Interviewer: What is the target, and what are we starting from? The target sequence is: MTASVVSVLSGARILPVLTVPSVATAGPLADALTAGGARCAEVTFRTPDAEQVVKAMAAHGGLAVGAGAVLTSEQVERAVVAGARFVVSPGYDAEVVATCRELDVPVVPGVATATEVMRVLRAGLDTVKLFPAEPLGGMGMLKALAAPFPRARFLPT
The starting binder, a minibinder of 84 residues, is: GLRSFDAVQETKEIIKNIPEIIFANPEKYGLDPSEFPKGSSPFGAVVHFRYITDGPPFSPEEIAELDEFADELVEEARRRRRRR

Modelled complex:
């Protein structure tokens, strides 16, 4: 059974979401985050060097590092090899979810509709995020969408 | 365990510490403050925080309180840097 992202993030108060433009800054940034009390980090796959940033931050050892903005199974594979302990995607993609399951890494798909929440739960996952949160109505939309799904956790944005 | 109020205060302590560490010695962390996008913060451009908890989720009011606290910290840090 794939571990829940809740288990990977257990005890954390914040999840820093990072767009790190230079691999050289990854180590120093991990030092600052851990010294300040962070226990995890999500590195977005929006830059060419994101995989190398994950590798550098995971090697630091003070953070549970995940990969964000993941769109493809190839990105999942590269992130997990680099040391990512969880994956966050902007939407639900069956191949991304299947790859995460095969690699035994938890995934948090983005959702915007009840149908998407139902698909995520049917796939055996327990955690989603509202995406894009502000254009959809932010916390008001999140509350409305979550109401029929007491077994789903919504990762805050 | 922590109550919602205690969790908010604990989160504030963590988000207070991280910008203080980074902006006190940005060269140590390989960061150039002039390269941060204008109008952004380490919380929004390079670092953005999701507020998480093992217990009941933060309410919209608690999230707004944390966001306001974080915004004030970033603006104060930017004022201090502009004076150097």
């Amino acid at each position: 059974m794939t571990a829940s992202v809740v288990s990977v993030l257990s005890g954390a108060r914040i999840l820093p979401v990072l767009t790190v433009p230079s691999v050289a800054t990854a180590g120093p940034l991990a030092d600052a985050l851990t010294a300040g009390g962070a226990r995890c980090a999500e590195v977005t796959f929006r830059t060419p060097d994101a995989e190398q940033v994950v590798k550098a931050m995971a090697a630091h050892g003070g953070l549970a590092v995940g990969a964000g903005a993941v769109l493809t199974s190839e990105q999942v594979e590269r992130a997990v090899v680099a040391g990512a302990r969880f994956v966050v995607s902007p939407g639900y993609d069956a191949e991304v979810v299947a790859t995460c399951r095969e690699l035994d890494v938890p995934v948090v798909p983005g959702v915007a509709t009840a149908t998407e929440v139902m698909r995520v739960l049917r796939a055996g996952l327990d955690t989603v995020k509202l995406f894009p949160a502000e254009p959809l109505g932010g916390m008001g939309m999140l509350k409305a969408l979550a109401a029929p799904f007491p077994r789903a956790r919504f990762l805050p944005t | 365990g922590l109550r919602s109020f205690d969790a908010v205060q604990e989160t504030k302590e963590i988000i207070k510490n991280i910008p203080e560490i980074i902006f006190a010695n940005p060269e140590k962390y390989g960061l150039d403050p002039s390269e941060f996008p204008k109008g952004s913060s380490p919380f929004g451009a390079v670092v953005h925080f999701r507020y998480i908890t093992d217990g009941p989720p933060f309410s919209p009011e608690e999230i707004a309180e944390l966001d306001e606290f974080a915004d004030e910290l970033v603006e104060e840090a930017r004022r201090r840097r502009r004076r150097r």

Designer: The target is a bifunctional aldolase from *Streptomyces*, acting on 4-hydroxy-2-oxoglutarate and 2-dehydro-3-deoxy-phosphogluconate; the chain shown may be one domain of it. All structures here are computer models, and the binding outcomes are likewise estimates from predicted interfaces, not measurements.

Interviewer: What does the site look like?

Designer: It is mostly greasy, with charge at its edges. The target offers a strand, Ile14 to Leu18, beside a helix face with Ala32, Leu33, Ala35 and Gly36, plus loops around Arg13 and Arg153 to Thr157. The binder's first helix lies on the helix face through Ile14, Ile18 and Ile21, while its Glu10 pairs with the target's Arg13. The binder's stretch from Val46 to Ile52 runs along the target strand, joined to it backbone to backbone.

Interviewer: The first candidate pairs Y29W, in a binder loop, with R50M, on the binder's strand. How does it fare?

Designer: It is predicted to be neutral, so the starting design stays the incumbent. Tyr29 rests on the target's Ala32; Trp29 keeps that and adds Asp31. Arg50 touches Leu15, Val17, Leu155 and Pro156 and forms a salt bridge with the target's Glu42, though it sits near the like-charged Lys129. Met50 gives up the charge pairing but keeps the backbone bond to Leu15 and adds Thr157. Perhaps greasy contact offsets the lost charge, but the two swaps can't be separated.

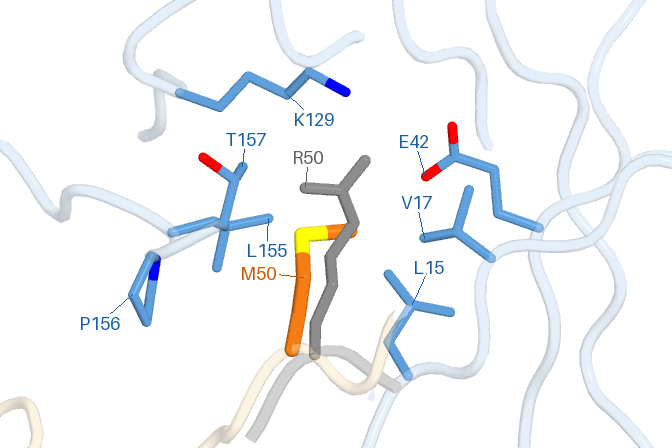
Close-up of R50M, with the old side chain gray, the new one orange, and target residues Leu15, Val17, Glu42, Lys129, Leu155, Pro156 and Thr157 blue. Throughout, dashed lines are the polar contacts of just the one model drawn; the discussion ignores those that don't recur across predictions.

Interviewer: Next is I52T, where the binder's strand runs out into a loop.

Designer: It scores level with the incumbent, which stays. Ile52 nestles among the target's Leu9, Ala12, Arg13, Ile14 and Pro156. Thr52 loses that packing, but its side chain hydrogen-bonds to the backbone of Ala12 and touches Leu155, and the backbone bond to Arg13 survives. The new polar bond plausibly pays for the lost greasy contact.

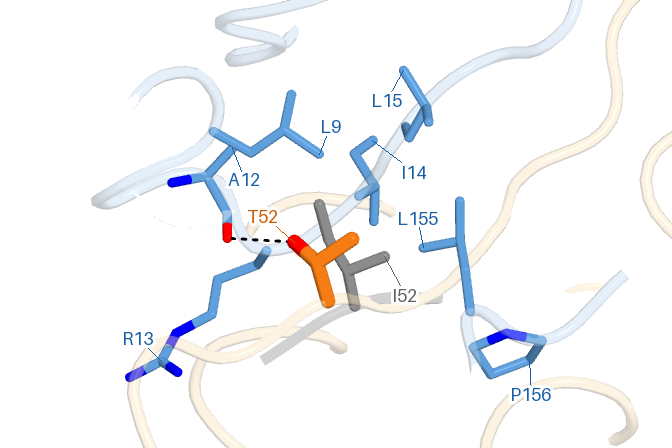
Close-up of I52T, with target residues Leu9, Ala12, Arg13, Ile14, Leu15, Leu155 and Pro156 drawn.

Interviewer: Then D54E, in the following loop, together with P60Q, on the second helix?

Designer: No real change is predicted, and the incumbent holds. Asp54 sits against the target's Ser10 and hydrogen-bonds to the backbone of Gly11; Glu54 keeps that bond and adds one to Ser10. Pro60 touches Met139 and Lys143, and Gln60 keeps only Met139. Glutamate carries the same charge as aspartate, which may be why so little shifts there.

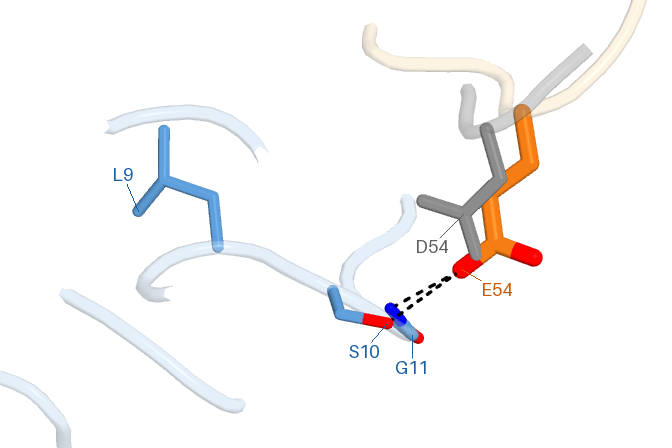
Close-up of D54E, with target residues Leu9, Ser10 and Gly11 drawn.

Interviewer: The next candidate carries V46L and V47L, neighbours at the start of the binder's strand.

Designer: This pair is predicted to bind more tightly, and it becomes the incumbent. Val46 has only its backbone bond to the target's Thr19; Leu46 keeps it and also reaches Val20 and Leu29. Val47 touches Leu18, and Leu47 adds Pro16. The likely reason is that longer greasy side chains cover more of a greasy surface, though the pair doesn't show which leucine matters more.

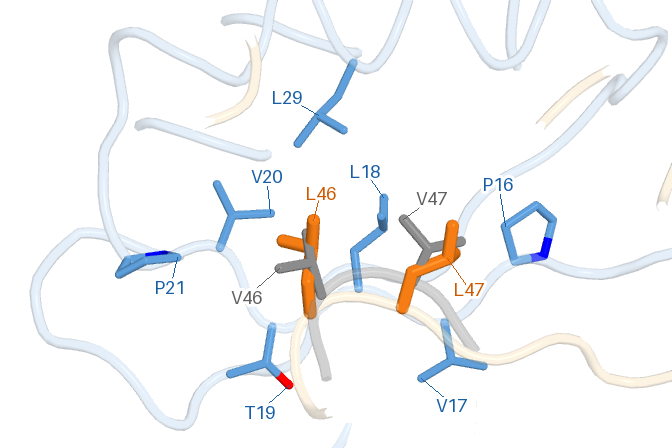
Close-up of V46L and V47L, with target residues Pro16, Val17, Leu18, Thr19, Val20, Pro21 and Leu29 drawn.

Interviewer: What about I18M, in the middle of the first helix, with F58Q, in a loop?

Designer: It scores far below the incumbent, which stays. Ile18 packs against the target's Leu33 and Gly36, while Phe58 has no lasting contact with the target. The model of the new candidate is too uncertain to read contacts from, so neither swap can be singled out for blame.

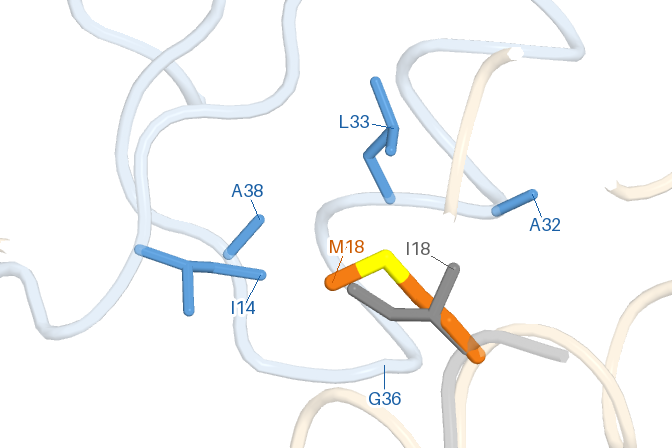
Close-up of I18M, with target residues Ile14, Ala32, Leu33, Gly36 and Ala38 drawn.

Interviewer: Position 50 comes up again, alone this time, as R50K.

Designer: It is predicted to bind more weakly, and the incumbent stands. Lys50 keeps the backbone bond to Leu15, the salt bridge with Glu42 and the awkward closeness to Lys129. What it loses is Arg50's contact with the target's Leu155 and Pro156. Equal charge doesn't rescue it, so the lost contact surface is a reasonable suspect.

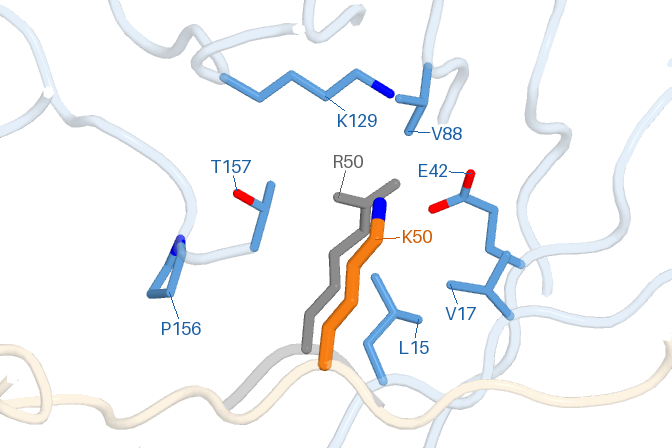
Close-up of R50K, with target residues Leu15, Val17, Glu42, Val88, Lys129, Pro156 and Thr157 drawn.

Interviewer: And G30L, in the loop after the first helix?

Designer: It is predicted to be strongly deleterious, so it isn't kept. Gly30 only grazes the target's Thr25, and Leu30 finds no lasting contact, while the binder's Leu46 loses its hold on Leu29. Glycine allows backbone shapes that leucine resists, so the loop itself may be disturbed; the contacts alone don't explain so large a drop.

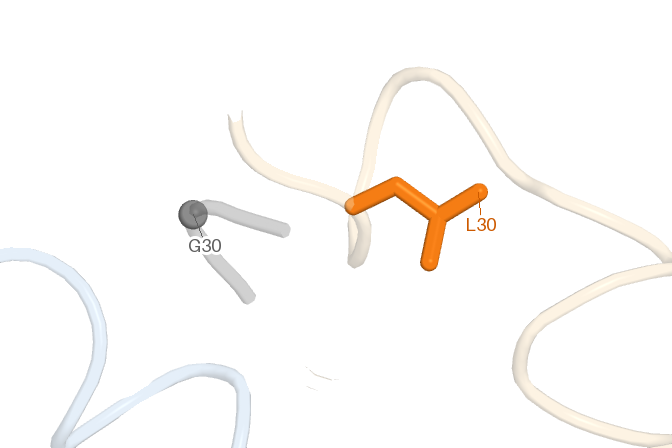
Close-up of G30L, with the old binder laid onto the new pose and no target residue near enough to be drawn.

Interviewer: Y51R sits on the binder's strand. What does that do?

Designer: It lands far below the incumbent, which remains. Tyr51 makes only light contact with the target's Arg13, Ile14 and Pro156. Arg51 gives no trustworthy pose, so its contacts are unknown. One plausible cause is trading an aromatic ring for a positive charge close to the target's own Arg13.

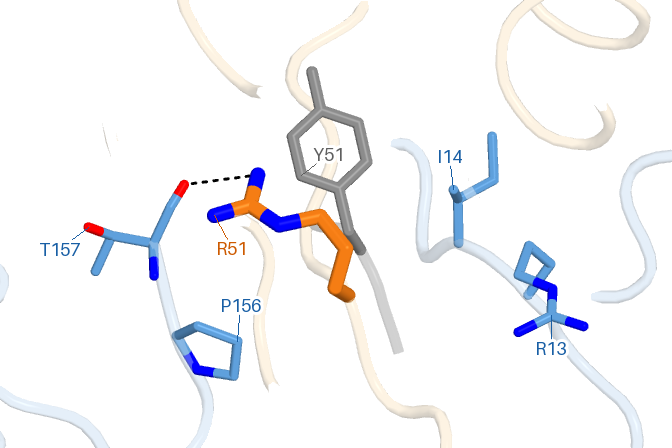
Close-up of Y51R, with target residues Arg13, Ile14, Pro156 and Thr157 drawn.

Interviewer: Now A45E, in the loop just before Leu46.

Designer: It scores above the incumbent and takes its place. Ala45 lightly brushes the target's Thr19, and Glu45 does just the same. The contacts don't explain the gain, so its cause stays open.

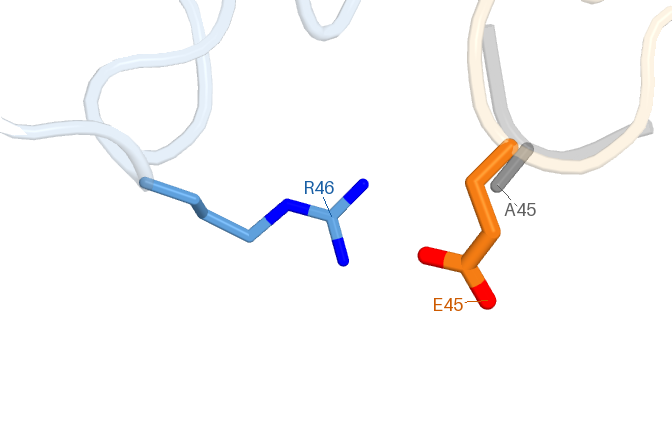
Close-up of A45E, with target residue Arg46 drawn.

Interviewer: Another candidate joins L46I to D54E.

Designer: It is predicted to bind more weakly, and the incumbent stays. Ile46 keeps the backbone bond to Thr19 but loses Leu46's packing on the target's Val20 and Leu29. Glu54 keeps aspartate's contacts and adds a hydrogen bond to Ser10. The lost greasy contact at 46 is the likelier cause, since position 54 loses nothing of its own, but this pair can't prove it.

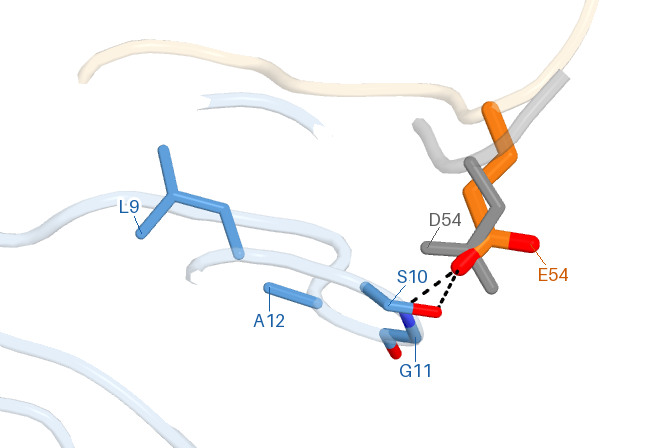
Close-up of D54E, with target residues Leu9, Ser10, Gly11 and Ala12 drawn.

Interviewer: I21T is on the first helix, facing the target. What happens?

Designer: A large loss is predicted, and the incumbent holds. Ile21 packs on the target's Ala32 and Ala35; Thr21 keeps only Ala32. Arg50 gains contact with Pro156, but evidently not enough to compensate. A smaller, more polar side chain probably suits this greasy patch poorly.

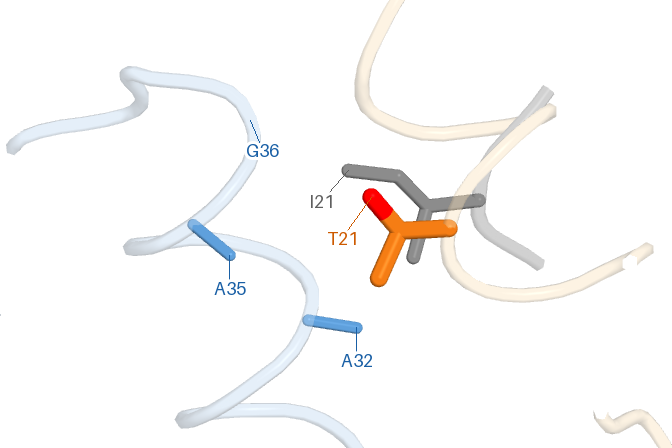
Close-up of I21T, with target residues Ala32, Ala35 and Gly36 drawn.

Interviewer: Position 52 returns, now as I52Y.

Designer: This one is predicted to be beneficial and becomes the incumbent. Tyr52 keeps the backbone bond to the target's Arg13 and the packing on Leu9, Ala12 and Ile14. It gives up Leu15 and side-chain contact with Arg13, but gains Leu155. Elsewhere, Leu47 picks up Leu33 and Arg50 loses its salt bridge with Glu42. The broad aromatic ring, reaching across to Leu155, is a likely source of the gain.

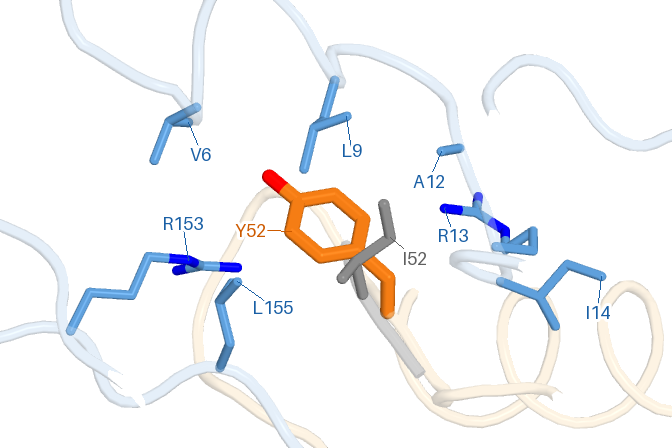
Close-up of I52Y, with target residues Val6, Leu9, Ala12, Arg13, Ile14, Arg153 and Leu155 drawn.

Interviewer: E68R, on the second helix, reverses a charge.

Designer: It comes out about even, so the incumbent stays. Neither Glu68 nor Arg68 has a lasting contact with the target, which fits the flat result. Arg50 regains its salt bridge with Glu42, without a visible benefit.

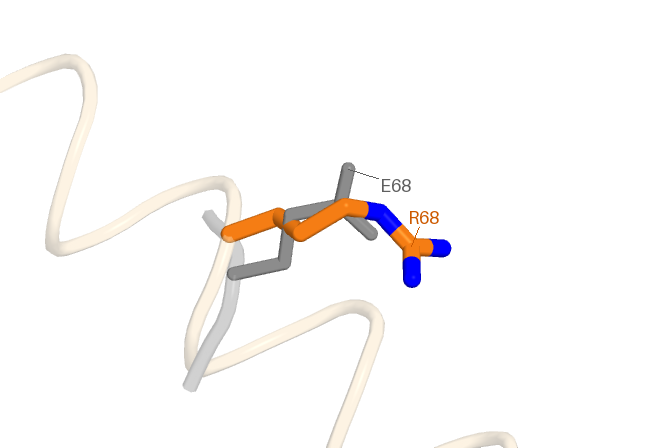
Close-up of E68R, with no target residue near enough to be drawn.

Interviewer: And H48E, in the middle of the binder's strand?

Designer: Again it is predicted to be neutral, and the incumbent is unchanged. His48 packs on the target's Val17 and bonds to it backbone to backbone. Glu48 loses the packing but keeps the bond, which may be what counts most here. Arg50 also gains a hydrogen bond to the backbone of Thr157.

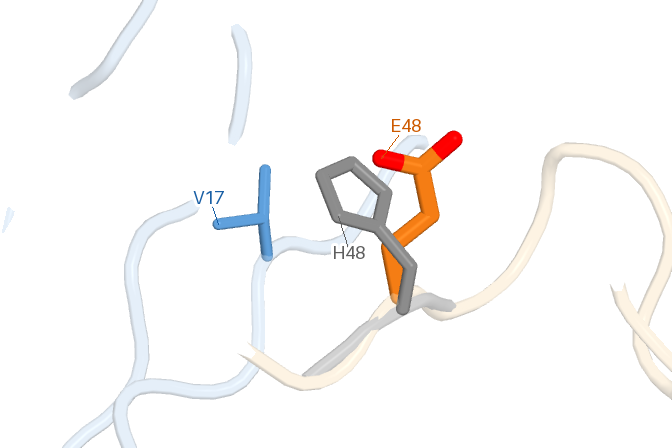
Close-up of H48E, with target residue Val17 drawn.

Interviewer: The next candidate combines T11L, on the first helix, with Y52I.

Designer: It scores far below the incumbent, which stays. Thr11 only skims the target's Arg13 and Ile14, whereas Leu11 packs on both. Ile52 regains Arg13 and Leu15 but loses Leu9 and Leu155. Giving up the aromatic ring probably costs something, yet the share due to each swap is unknown.

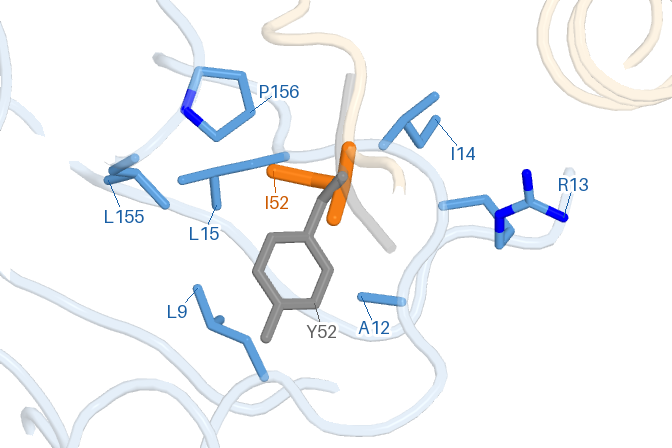
Close-up of Y52I, with target residues Leu9, Ala12, Arg13, Ile14, Leu15, Leu155 and Pro156 drawn.

Interviewer: So which design is the overall best?

Designer: It is the incumbent carrying V46L, V47L, A45E and I52Y, predicted to bind far more tightly than the start. Whether it really binds is unknown. Its sequence is: GLRSFDAVQETKEIIKNIPEIIFANPEKYGLDPSEFPKGSSPFGELLHFRYYTDGPPFSPEEIAELDEFADELVEEARRRRRRR

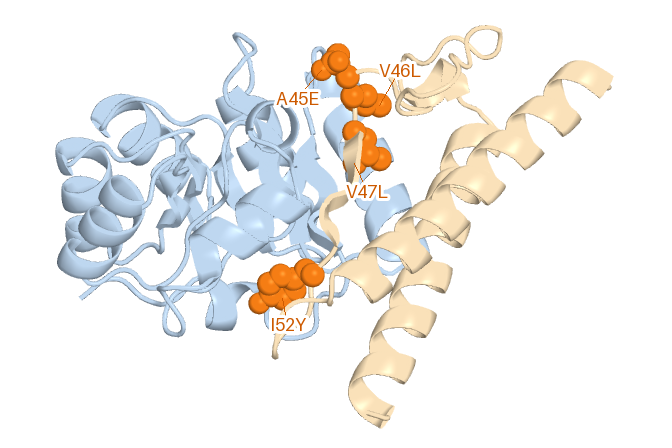
The whole final complex, with the target pale blue, the binder pale orange, and the side chains that differ from the start as orange spheres.

Interviewer: What does this target want from a binder?

Designer: The predictions favor a greasy first helix against the target's Ala32, Leu33, Ala35 and Gly36. Ile21 should stay greasy and well filled, as threonine costs a lot; Ile18 looks worth keeping, though its only test is tied to another swap. Beside it, the strand needs its backbone pairing with Arg13, Leu15, Val17 and Thr19. Leucines suit 46 and 47, judged as a pair. Position 48 tolerates histidine or glutamate, provided the backbone bond remains. At 50, arginine is favored over lysine, while methionine is neutral alongside Y29W. At 52, a tyrosine is favored over isoleucine, and threonine merely matches isoleucine. An acid at 54 can reach Ser10 and Gly11, with no clear preference between aspartate and glutamate. Glu45 helps for reasons the contacts don't show. What to avoid is a polar side chain at 21, an arginine at 51 and a bulky leucine in place of Gly30.